The target is a WAPL domain-containing protein from Filarioidea.

Target sequence: MIGTTDIANIWFVALFCLTQILREDALGSQSLALEFLRTGMLRYVLESIADVNLSGSEINDIRSLDHCNVVLTLFIRLGLTSCGWNGLHDVNALQVLGSIPMWTNPPKDLFLASSFDLKARSVPSLYMNYVANIVYLCIALCSNSHWKRVSMQVLGLLSCSADVLNHLMRTNKRNSFLVKCGILVAHIYHFDTSARPIIEKSSCLNALRKLSGKMSSSPPAPSKAAFNTPRHLFSNSPRS

Starting nanobody, numbered sequentially along the chain: EVQLVESGGGLVQAGGSLRLSCVASGIDVRYNILAWYRQPPGNERDWVATILWSKTLYADSVKGRFTVSRDNAKNTLYLQMNSLEPEDTATYYCWDGINRIWGQGTLVTVSS

Predicted complex (target, then binder):
Amino acid sequence: MIGTTDIANIWFVALFCLTQILREDALGSQSLALEFLRTGMLRYVLESIADVNLSGSEINDIRSLDHCNVVLTLFIRLGLTSCGWNGLHDVNALQVLGSIPMWTNPPKDLFLASSFDLKARSVPSLYMNYVANIVYLCIALCSNSHWKRVSMQVLGLLSCSADVLNHLMRTNKRNSFLVKCGILVAHIYHFDTSARPIIEKSSCLNALRKLSGKMSSSPPAPSKAAFNTPRHLFSNSPRS
Amino acid sequence: EVQLVESGGGLVQAGGSLRLSCVASGIDVRYNILAWYRQPPGNERDWVATILWSKTLYADSVKGRFTVSRDNAKNTLYLQMNSLEPEDTATYYCWDGINRIWGQGTLVTVSS
């Protein structure tokens, strides 16, 4: 019989293969995203990370972060497609992600670092990949014409990670995903007037918005071209 | 099918307190982004406070005097208003930020 560890390894490999296949599909007909959604597996995949938390065991925490980061890579690929966007919206993906214990309970030693090597296999470094993937998912969902349906959930997600985002802004202002996050917040601020009081009264969100002020007089809309896909799960190349 | 029903408004003397309730149906207040707005007579609707899952945000004019909270068992959002001033006179609205749904409002009148 296949044990729990064997099932988890098969699950991880299957998700990784799917993310690679969907990378190519996002440039074409999106037929593979449709086939995945027809399986009904999306809700099951989301539930597989819904209760993840850091245990204090480095080996187990690295495994949990690897799993979450593969799932988020899948969600980013799906979110760039119309059918995947609708699927993610239908399962309330952003609300579930915002309630994940690991999202709201970052590793404390993350705050001792002033820089991060995203290639490192440490809990703080993999957690920063987790933060980056949440941000990239938010950007992907907001590149869709229906982005106002998710703008409040995006602000909620970012607010849950305010301590981490504030720390990163103090120590690594020029990080490319922070700049992209700032452009996203500025876009929401400019085009969703109901979001303005929330952004203005959150020191974190307002600071993120200010990062985009150096880039243009009008925030650009998120686009698929801005997602030069990082190979962060298996890549040795640093990304900023 | 999402509905928000405000209650608890009324007449109160300056310096007094009042607690507004917003009973929600069709959503779960634990996992929603909810806000209070107010519309003074003859004016535009103004933002008062937001509960962003676990975080709360307040307009400067009410900070320290008003507290937003929720009761998950009753699926209800609250606005506790203390140290009320005549300038707080308005119709108060509950707002669901995810579904973009307004309640009907409840009138608060603060007399001097």
């Amino acid at each position: 019989m296949i044990g729990t560890t064997d099932i988890a390894n098969i699950w991880f490999v299957a998700l990784f293969c799917l993310t690679q296949i969907l990378r190519e599909d996002a440039l074409g007909s999106q037929s593979l995203a449709l086939e995945f959604l027809r399986t009904g597996m999306l809700r099951y995949v989301l539930e597989s990370i819904a209760d993840v938390n850091l245990s204090g065991s480095e080996i187990n925490d690295i495994r949990s972060l690897d799993h979450c980061n593969v799932v988020l890579t899948l969600f980013i690929r799906l979110g760039l497609t119309s059918c995947g966007w609708n699927g993610l919206h239908d399962v309330n993906a952003l609300q579930v992600l915002g309630s994940i214990p690991m999202w709201t309970n970052p590793p404390k030693d993350l705050f001792l670092a002033s820089s991060f090597d995203l290639k490192a296999r440490s809990v703080p470094s993999l957690y920063m990949n987790y933060v980056a993937n949440i941000v990239y998912l938010c950007i992907a969902l907001c590149s869709n014409s229906h982005w106002k349906r998710v703008s409040m959930q995006v602000l909620g997600l970012l607010s849950c990670s305010a301590d981490v985002l504030n720390h990163l802004m103090r120590t690594n202002k020029r990080n490319s995903f922070l700049v992209k996050c700032g452009i996203l917040v500025a876009h929401i601020y400019h085009f969703d007037t109901s979001a303005r009081p929330i952004i203005e009264k959150s020191s974190c969100l307002n600071a993120l918005r200010k990062l985009s002020g150096k880039m243009s007089s009008s925030p650009p809309a998120p686009s698929k071209a801005a997602f030069n896909t990082p190979r962060h799960l298996f890549s040795n190349s640093p990304r900023s | 099918e999402v509905q928000l029903v405000e209650s608890g408004g009324g007449l109160v003397q300056a310096g007094g307190s009042l607690r507004l309730s917003c009973v929600a149906s069709g959503i779960d207040v634990r996992y929603n982004i909810l806000a209070w707005y107010r519309q003074p007579p003859g004016n535009e609707r103004d933002w008062v406070a937001t509960i962003l899952w676990s975080k709360t945000l307040y307009a400067d004019s009410v900070k320290g005097r008003f507290t937003v909270s929720r009761d998950n068992a009753k699926n209800t959002l609250y606005l506790q208003m203390n140290s009320l001033e005549p300038e707080d006179t308005a119709t108060y609205y509950c707002w669901d930020g995810i579904n973009r749904i307004w309640g009907q409002g409840t009138l608060v009148t603060v007399s001097s």

All structures and binding outcomes here are computed by a model, and none is measured.

The first trial is Y58D, and its predicted effect on binding is negative. Y58, in the binder's CDR2, only grazes the target's K201, while the aspartate gains a backbone hydrogen bond to that lysine. The contacts don't explain the loss, though the aromatic ring may help support the binder's own structure.

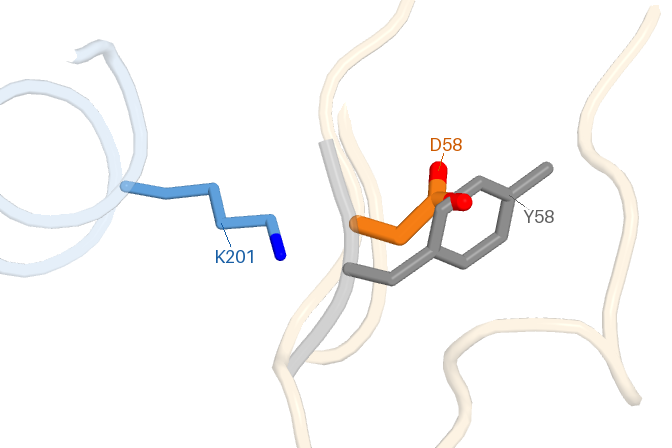
Y58D beside the target's K201, with the old side chain in gray, the new one in orange and target residues in blue. Throughout, dashed lines are the polar contacts of just the one model drawn; some don't hold up in repeat predictions, and the text doesn't count them.

Next comes W95Y, in CDR3, which is predicted to bind more weakly than the incumbent, still the starting design. The tryptophan rests against the target's M152 and S194, whereas tyrosine just brushes S194. The binder's L52 also loses touch with the target's G156. In this design, the larger ring seems to be needed to cover the methionine.

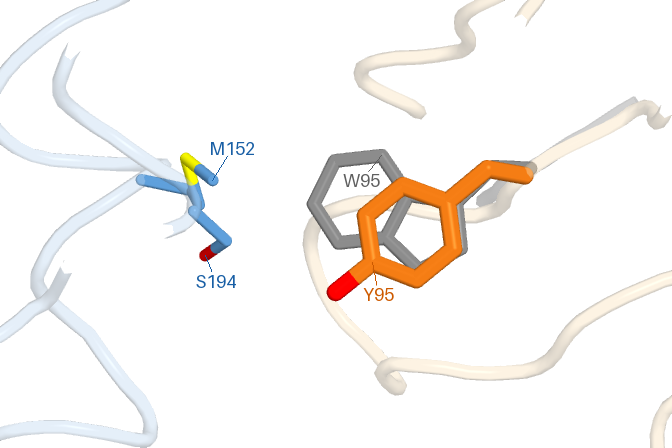
W95Y with the target's M152 and S194.

For G97L, also in CDR3, modelled binding is much weaker than the incumbent's. The glycine makes only glancing contact with the target's M152, and with leucine the model finds no reliable bound arrangement. A greasy side chain near a methionine sounds reasonable, but leucine's branched shape may fit this spot poorly.

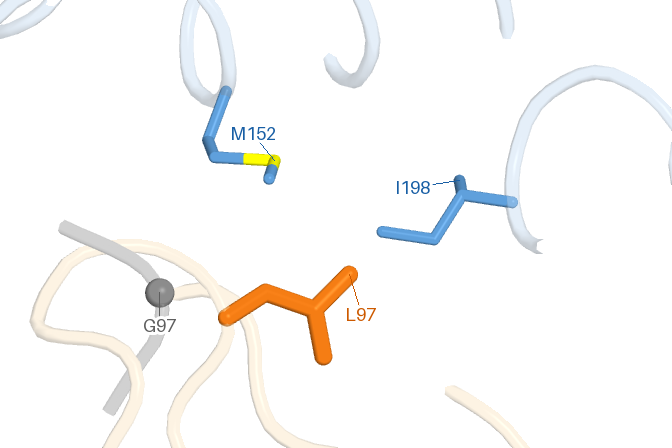
G97L with the target's M152 and I198.

Y58T is expected to finish far behind the incumbent. The tyrosine's light touch on the target's K201 gives way to a complex the model cannot place with confidence. Both small replacements at this position have cost more than that contact would suggest, which points to a structural role for the ring.

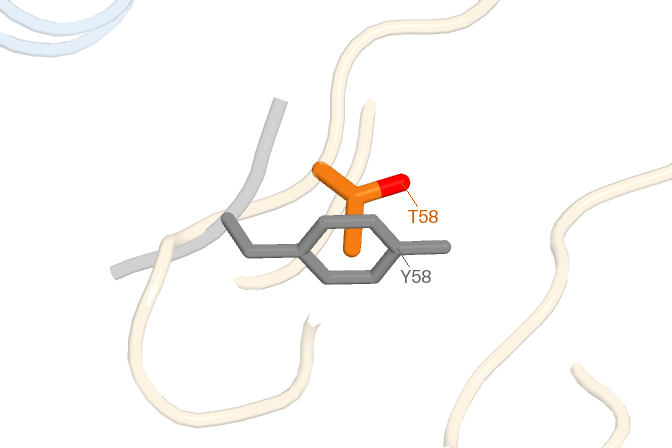
Y58T, with no target residue close enough to be drawn.

The combined effect of W53F, G97S and I98T on predicted binding is positive, and this variant becomes the incumbent. In CDR2, F53 keeps the tryptophan's contacts with the target's Q95, G98, Q153, G156, L157 and C160, and adds L94. Helical glycines leave shallow hollows that suit a flat ring. In CDR3, S97 settles against the target's M152, which glycine hardly reached. T98 gives up the isoleucine's contacts with the target's Q95 and Q153 to lie against R149 and hydrogen-bond to its backbone.

Elsewhere, the binder's Y31 picks up the target's N92, I33 reaches the target's Q153, and Y37 hydrogen-bonds to the backbone of the target's S194. Because the substitutions arrive together, none can take the credit alone.

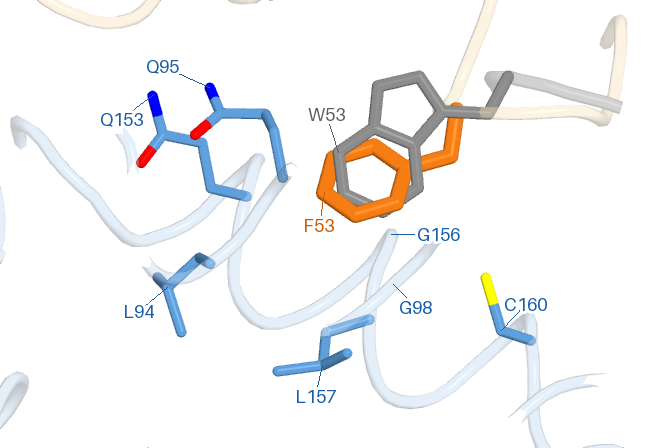
W53F with the target's L94, Q95, G98, Q153, G156, L157 and C160.

The next trial combines Y31S, L52S and T98E, and the variant is predicted to bind far more weakly than the incumbent, with no dependable docking. In the incumbent, Y31 of CDR1 lies on the target's N92 and Q95, L52 of CDR2 covers its M152, L155 and G156, and T98 engages its R149. The serines remove much of that packing surface, and glutamate puts a longer, charged side chain in threonine's place. Any of these changes could be responsible.

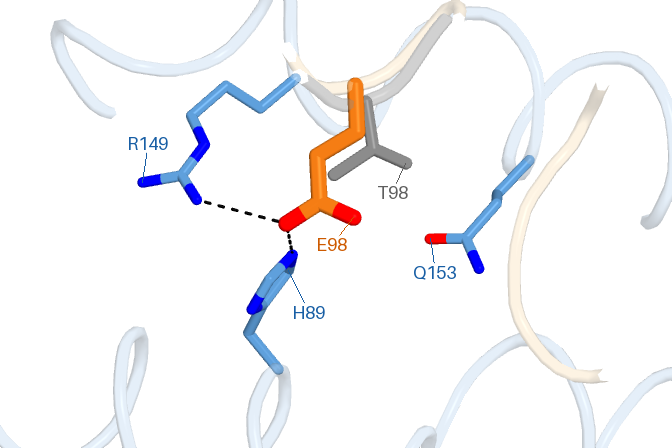
T98E with the target's H89, R149 and Q153.

With Y31D, K55I and R100V together, computed binding is again much weaker, and the binder's placement is uncertain. The variant gives up the Y31 ring on the target's N92 and Q95, and alters K55 of CDR2, which rests on the target's S159. It also removes R100 of CDR3, which hydrogen-bonds to the target's S151 and K148 backbone and forms a salt bridge with D192. Valine's side chain can make none of those polar links, though this trial cannot assign the blame.

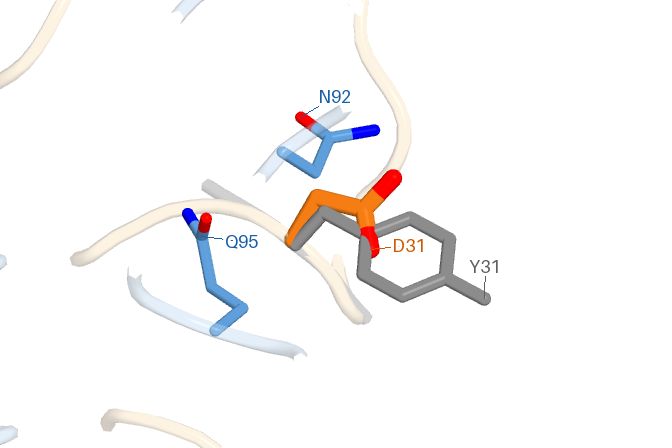
Y31D with the target's N92 and Q95, the variant laid onto the earlier design's pose.

V29L should come out ahead in binding, according to the model, and it is carried forward. Neither valine nor leucine at this CDR1 position makes lasting contact with the target. The differences appear elsewhere: the binder's R100 gains a hydrogen bond to the target's S194, while Y37 loses its bond to that serine's backbone. The gain is probably indirect, perhaps from a small shift in how the loops sit.

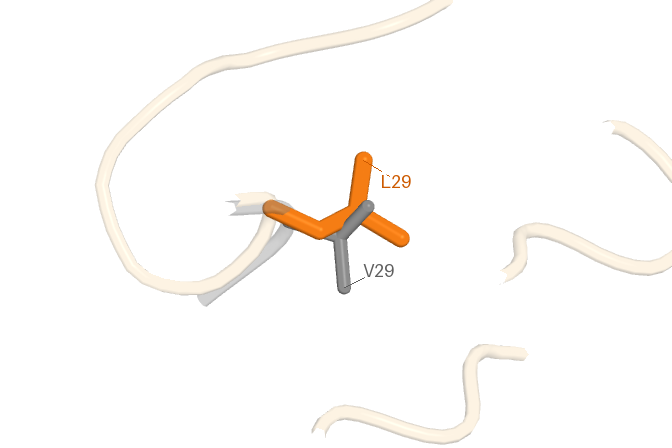
V29L, with no target residue near enough to be drawn.

The predicted effect of S97Y is positive, and it joins the incumbent. Serine touches only the target's M152, while tyrosine spans both M152 and S194. The binder's W95 withdraws from close packing on those same residues, and its L52 trades the target's L155 for M152. Aromatic rings pair well with methionine, and Y97 appears to take over the job that W95 was doing.

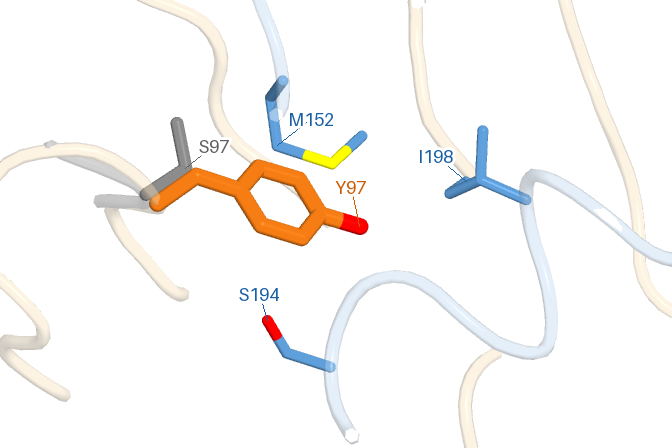
S97Y with the target's M152, S194 and I198.

R100S is modelled to bind far more weakly than the incumbent, leaving no convincing complex. The arginine bonds to the target's K148 backbone, S151 and S194, and pairs with the charge of D192. Serine is short and neutral, so it cannot span that network. This time the substitution stands alone, which is good evidence that the arginine anchors the predicted interface.

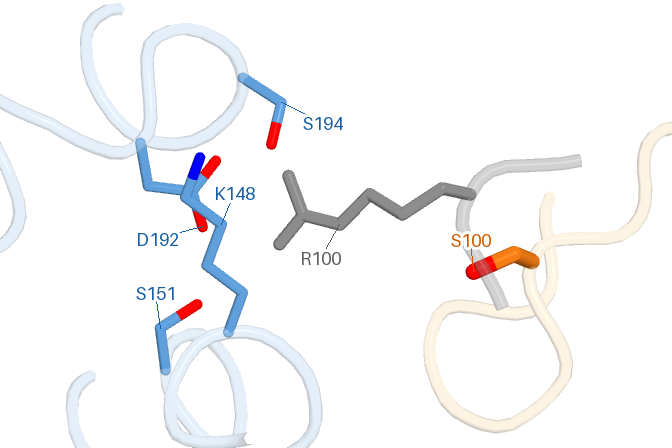
R100S with the target's K148, S151, D192 and S194.

For Y97H, predicted binding falls well below the incumbent's. Histidine still sits against the target's M152 and S194, just as tyrosine does, so the contacts don't account for the drop. Its smaller, more polar ring may cover the methionine less effectively.

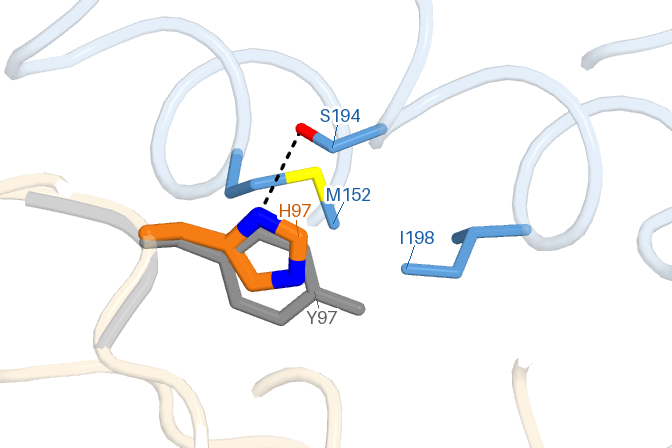
Y97H with the target's M152, S194 and I198.

L52N is expected to trail the incumbent by a wide margin. Leucine lies over the target's M152 and G156, and with asparagine the model no longer settles on a binding position. The side chains are similar in size, which suggests that polarity is the problem. An amide buried on this nonpolar stretch of helix would shed water with few hydrogen bonds in return.

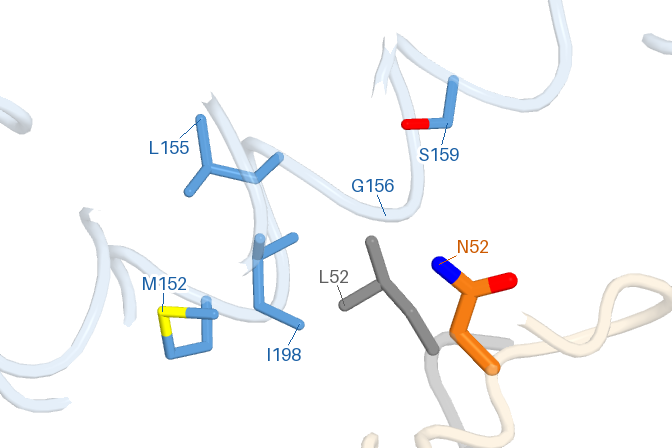
L52N with the target's M152, L155, G156, S159 and I198.

The effect of Y97K on computed binding is strongly negative. Tyrosine's packing on the target's M152 and S194 is replaced by an uncertain docking. Lysine brings a flexible chain and a positive charge close to the methionine and the binder's own R100, which may be costly. Size alone cannot explain this position, since small serine and large tyrosine both appear in improved designs while leucine, histidine and lysine fare badly.

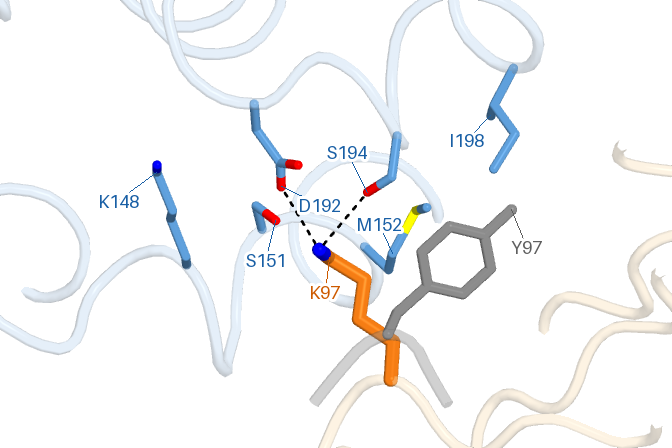
Y97K with the target's K148, S151, M152, D192, S194 and I198.

A variant carrying F53V, Y58E and R100K is predicted to bind much more weakly than the incumbent, and it has no trustworthy bound structure. Valine lacks the broad face that F53 lays across the target's G98, G156 and their neighbors. Glutamate removes the Y58 ring near the target's K201. Lysine keeps the charge of R100 but lacks its forked hydrogen-bonding head, which serves the target's K148, S151, D192 and S194. Each change is a plausible cause, and their effects cannot be separated.

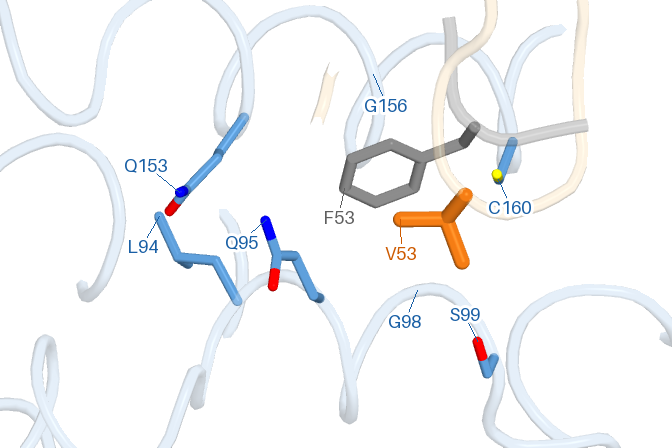
F53V with the target's L94, Q95, G98, S99, Q153, G156 and C160.

W95Y returns on the current incumbent, and the variant is modelled to bind about as strongly, so the tryptophan stays. Either ring now only skims the target's S194. The substitution was costly when W95 covered the target's M152, and it is probably harmless here because Y97 does that work. What a substitution costs can depend on its neighbors.

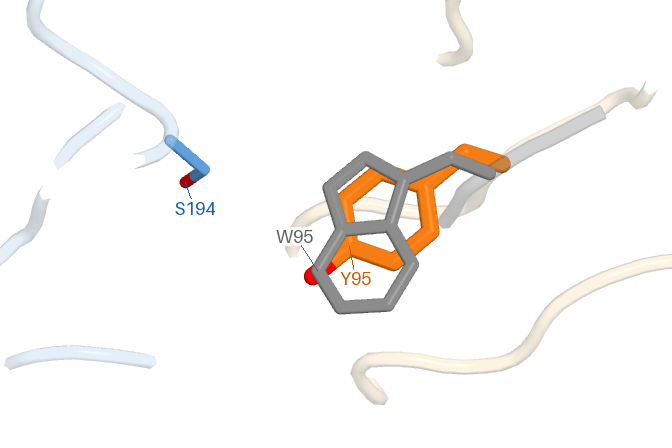
W95Y with the target's S194.

F53Y is expected to finish roughly level with the incumbent, which keeps its phenylalanine. The tyrosine ring occupies nearly the same patch, against the target's Q95, G98, Q153, G156, L157 and C160. It also hydrogen-bonds to the target's Q95 and to the backbones of L94 and Q153. Those bonds bring no clear predicted gain, perhaps because they only repay the cost of taking the hydroxyl out of water.

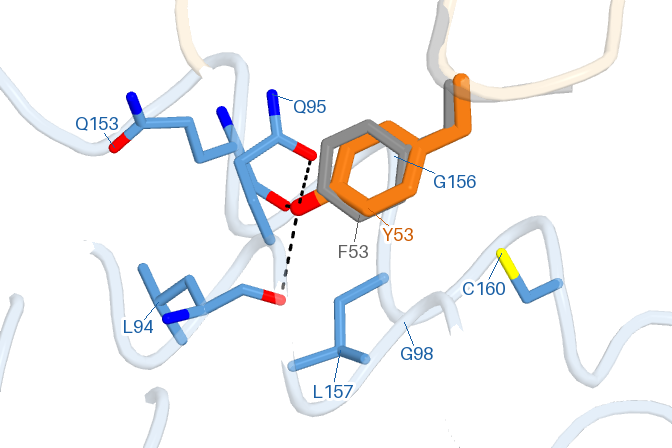
F53Y with the target's L94, Q95, G98, Q153, G156, L157 and C160.

The best design overall carries V29L, W53F, G97Y (by way of serine) and I98T. It is predicted to bind far better than the starting nanobody, with a confidently modelled interface.

Final sequence: EVQLVESGGGLVQAGGSLRLSCVASGIDLRYNILAWYRQPPGNERDWVATILFSKTLYADSVKGRFTVSRDNAKNTLYLQMNSLEPEDTATYYCWDYTNRIWGQGTLVTVSS

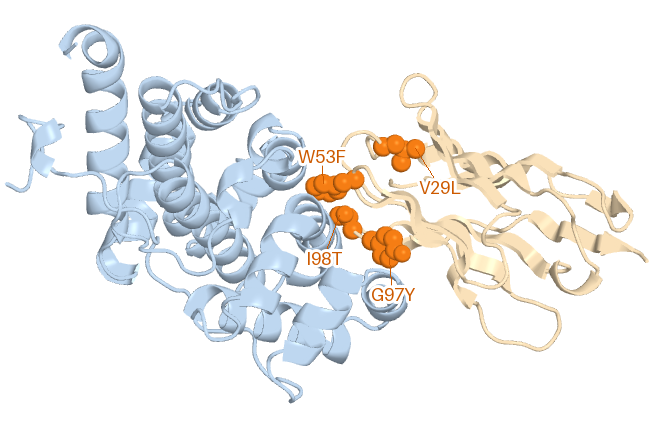
The whole final complex, with the target in pale blue, the binder in pale orange and the side chains that differ from the start as orange spheres.

For this target, the predictions favor nonpolar and aromatic packing around its M152 and G156, held in place by polar links nearby. On the binder, that means leucine at 52, tyrosine at 97, and phenylalanine or tyrosine at 53 to lie across the target's G98 and G156. Arginine at 100 supplies the reach, charge and hydrogen bonds for the site around the target's D192, while T98 and N99 bond to the target's R149.

The best model also rests Y31 on the target's N92 and Q95, and I33 on its M152 and Q153. The binder's W47, T50 and L57 gather around the target's I198, and D60 forms a salt bridge with the target's K201, although these positions are untested on their own. Leucine at 29 and tyrosine at 58 are favored despite little or no direct contact.

The predictions argue against a polar residue at 52, a short side chain at 100, small replacements for Y58, and leucine, histidine or lysine at 97. They also favor keeping W95 unless another ring already covers the target's M152.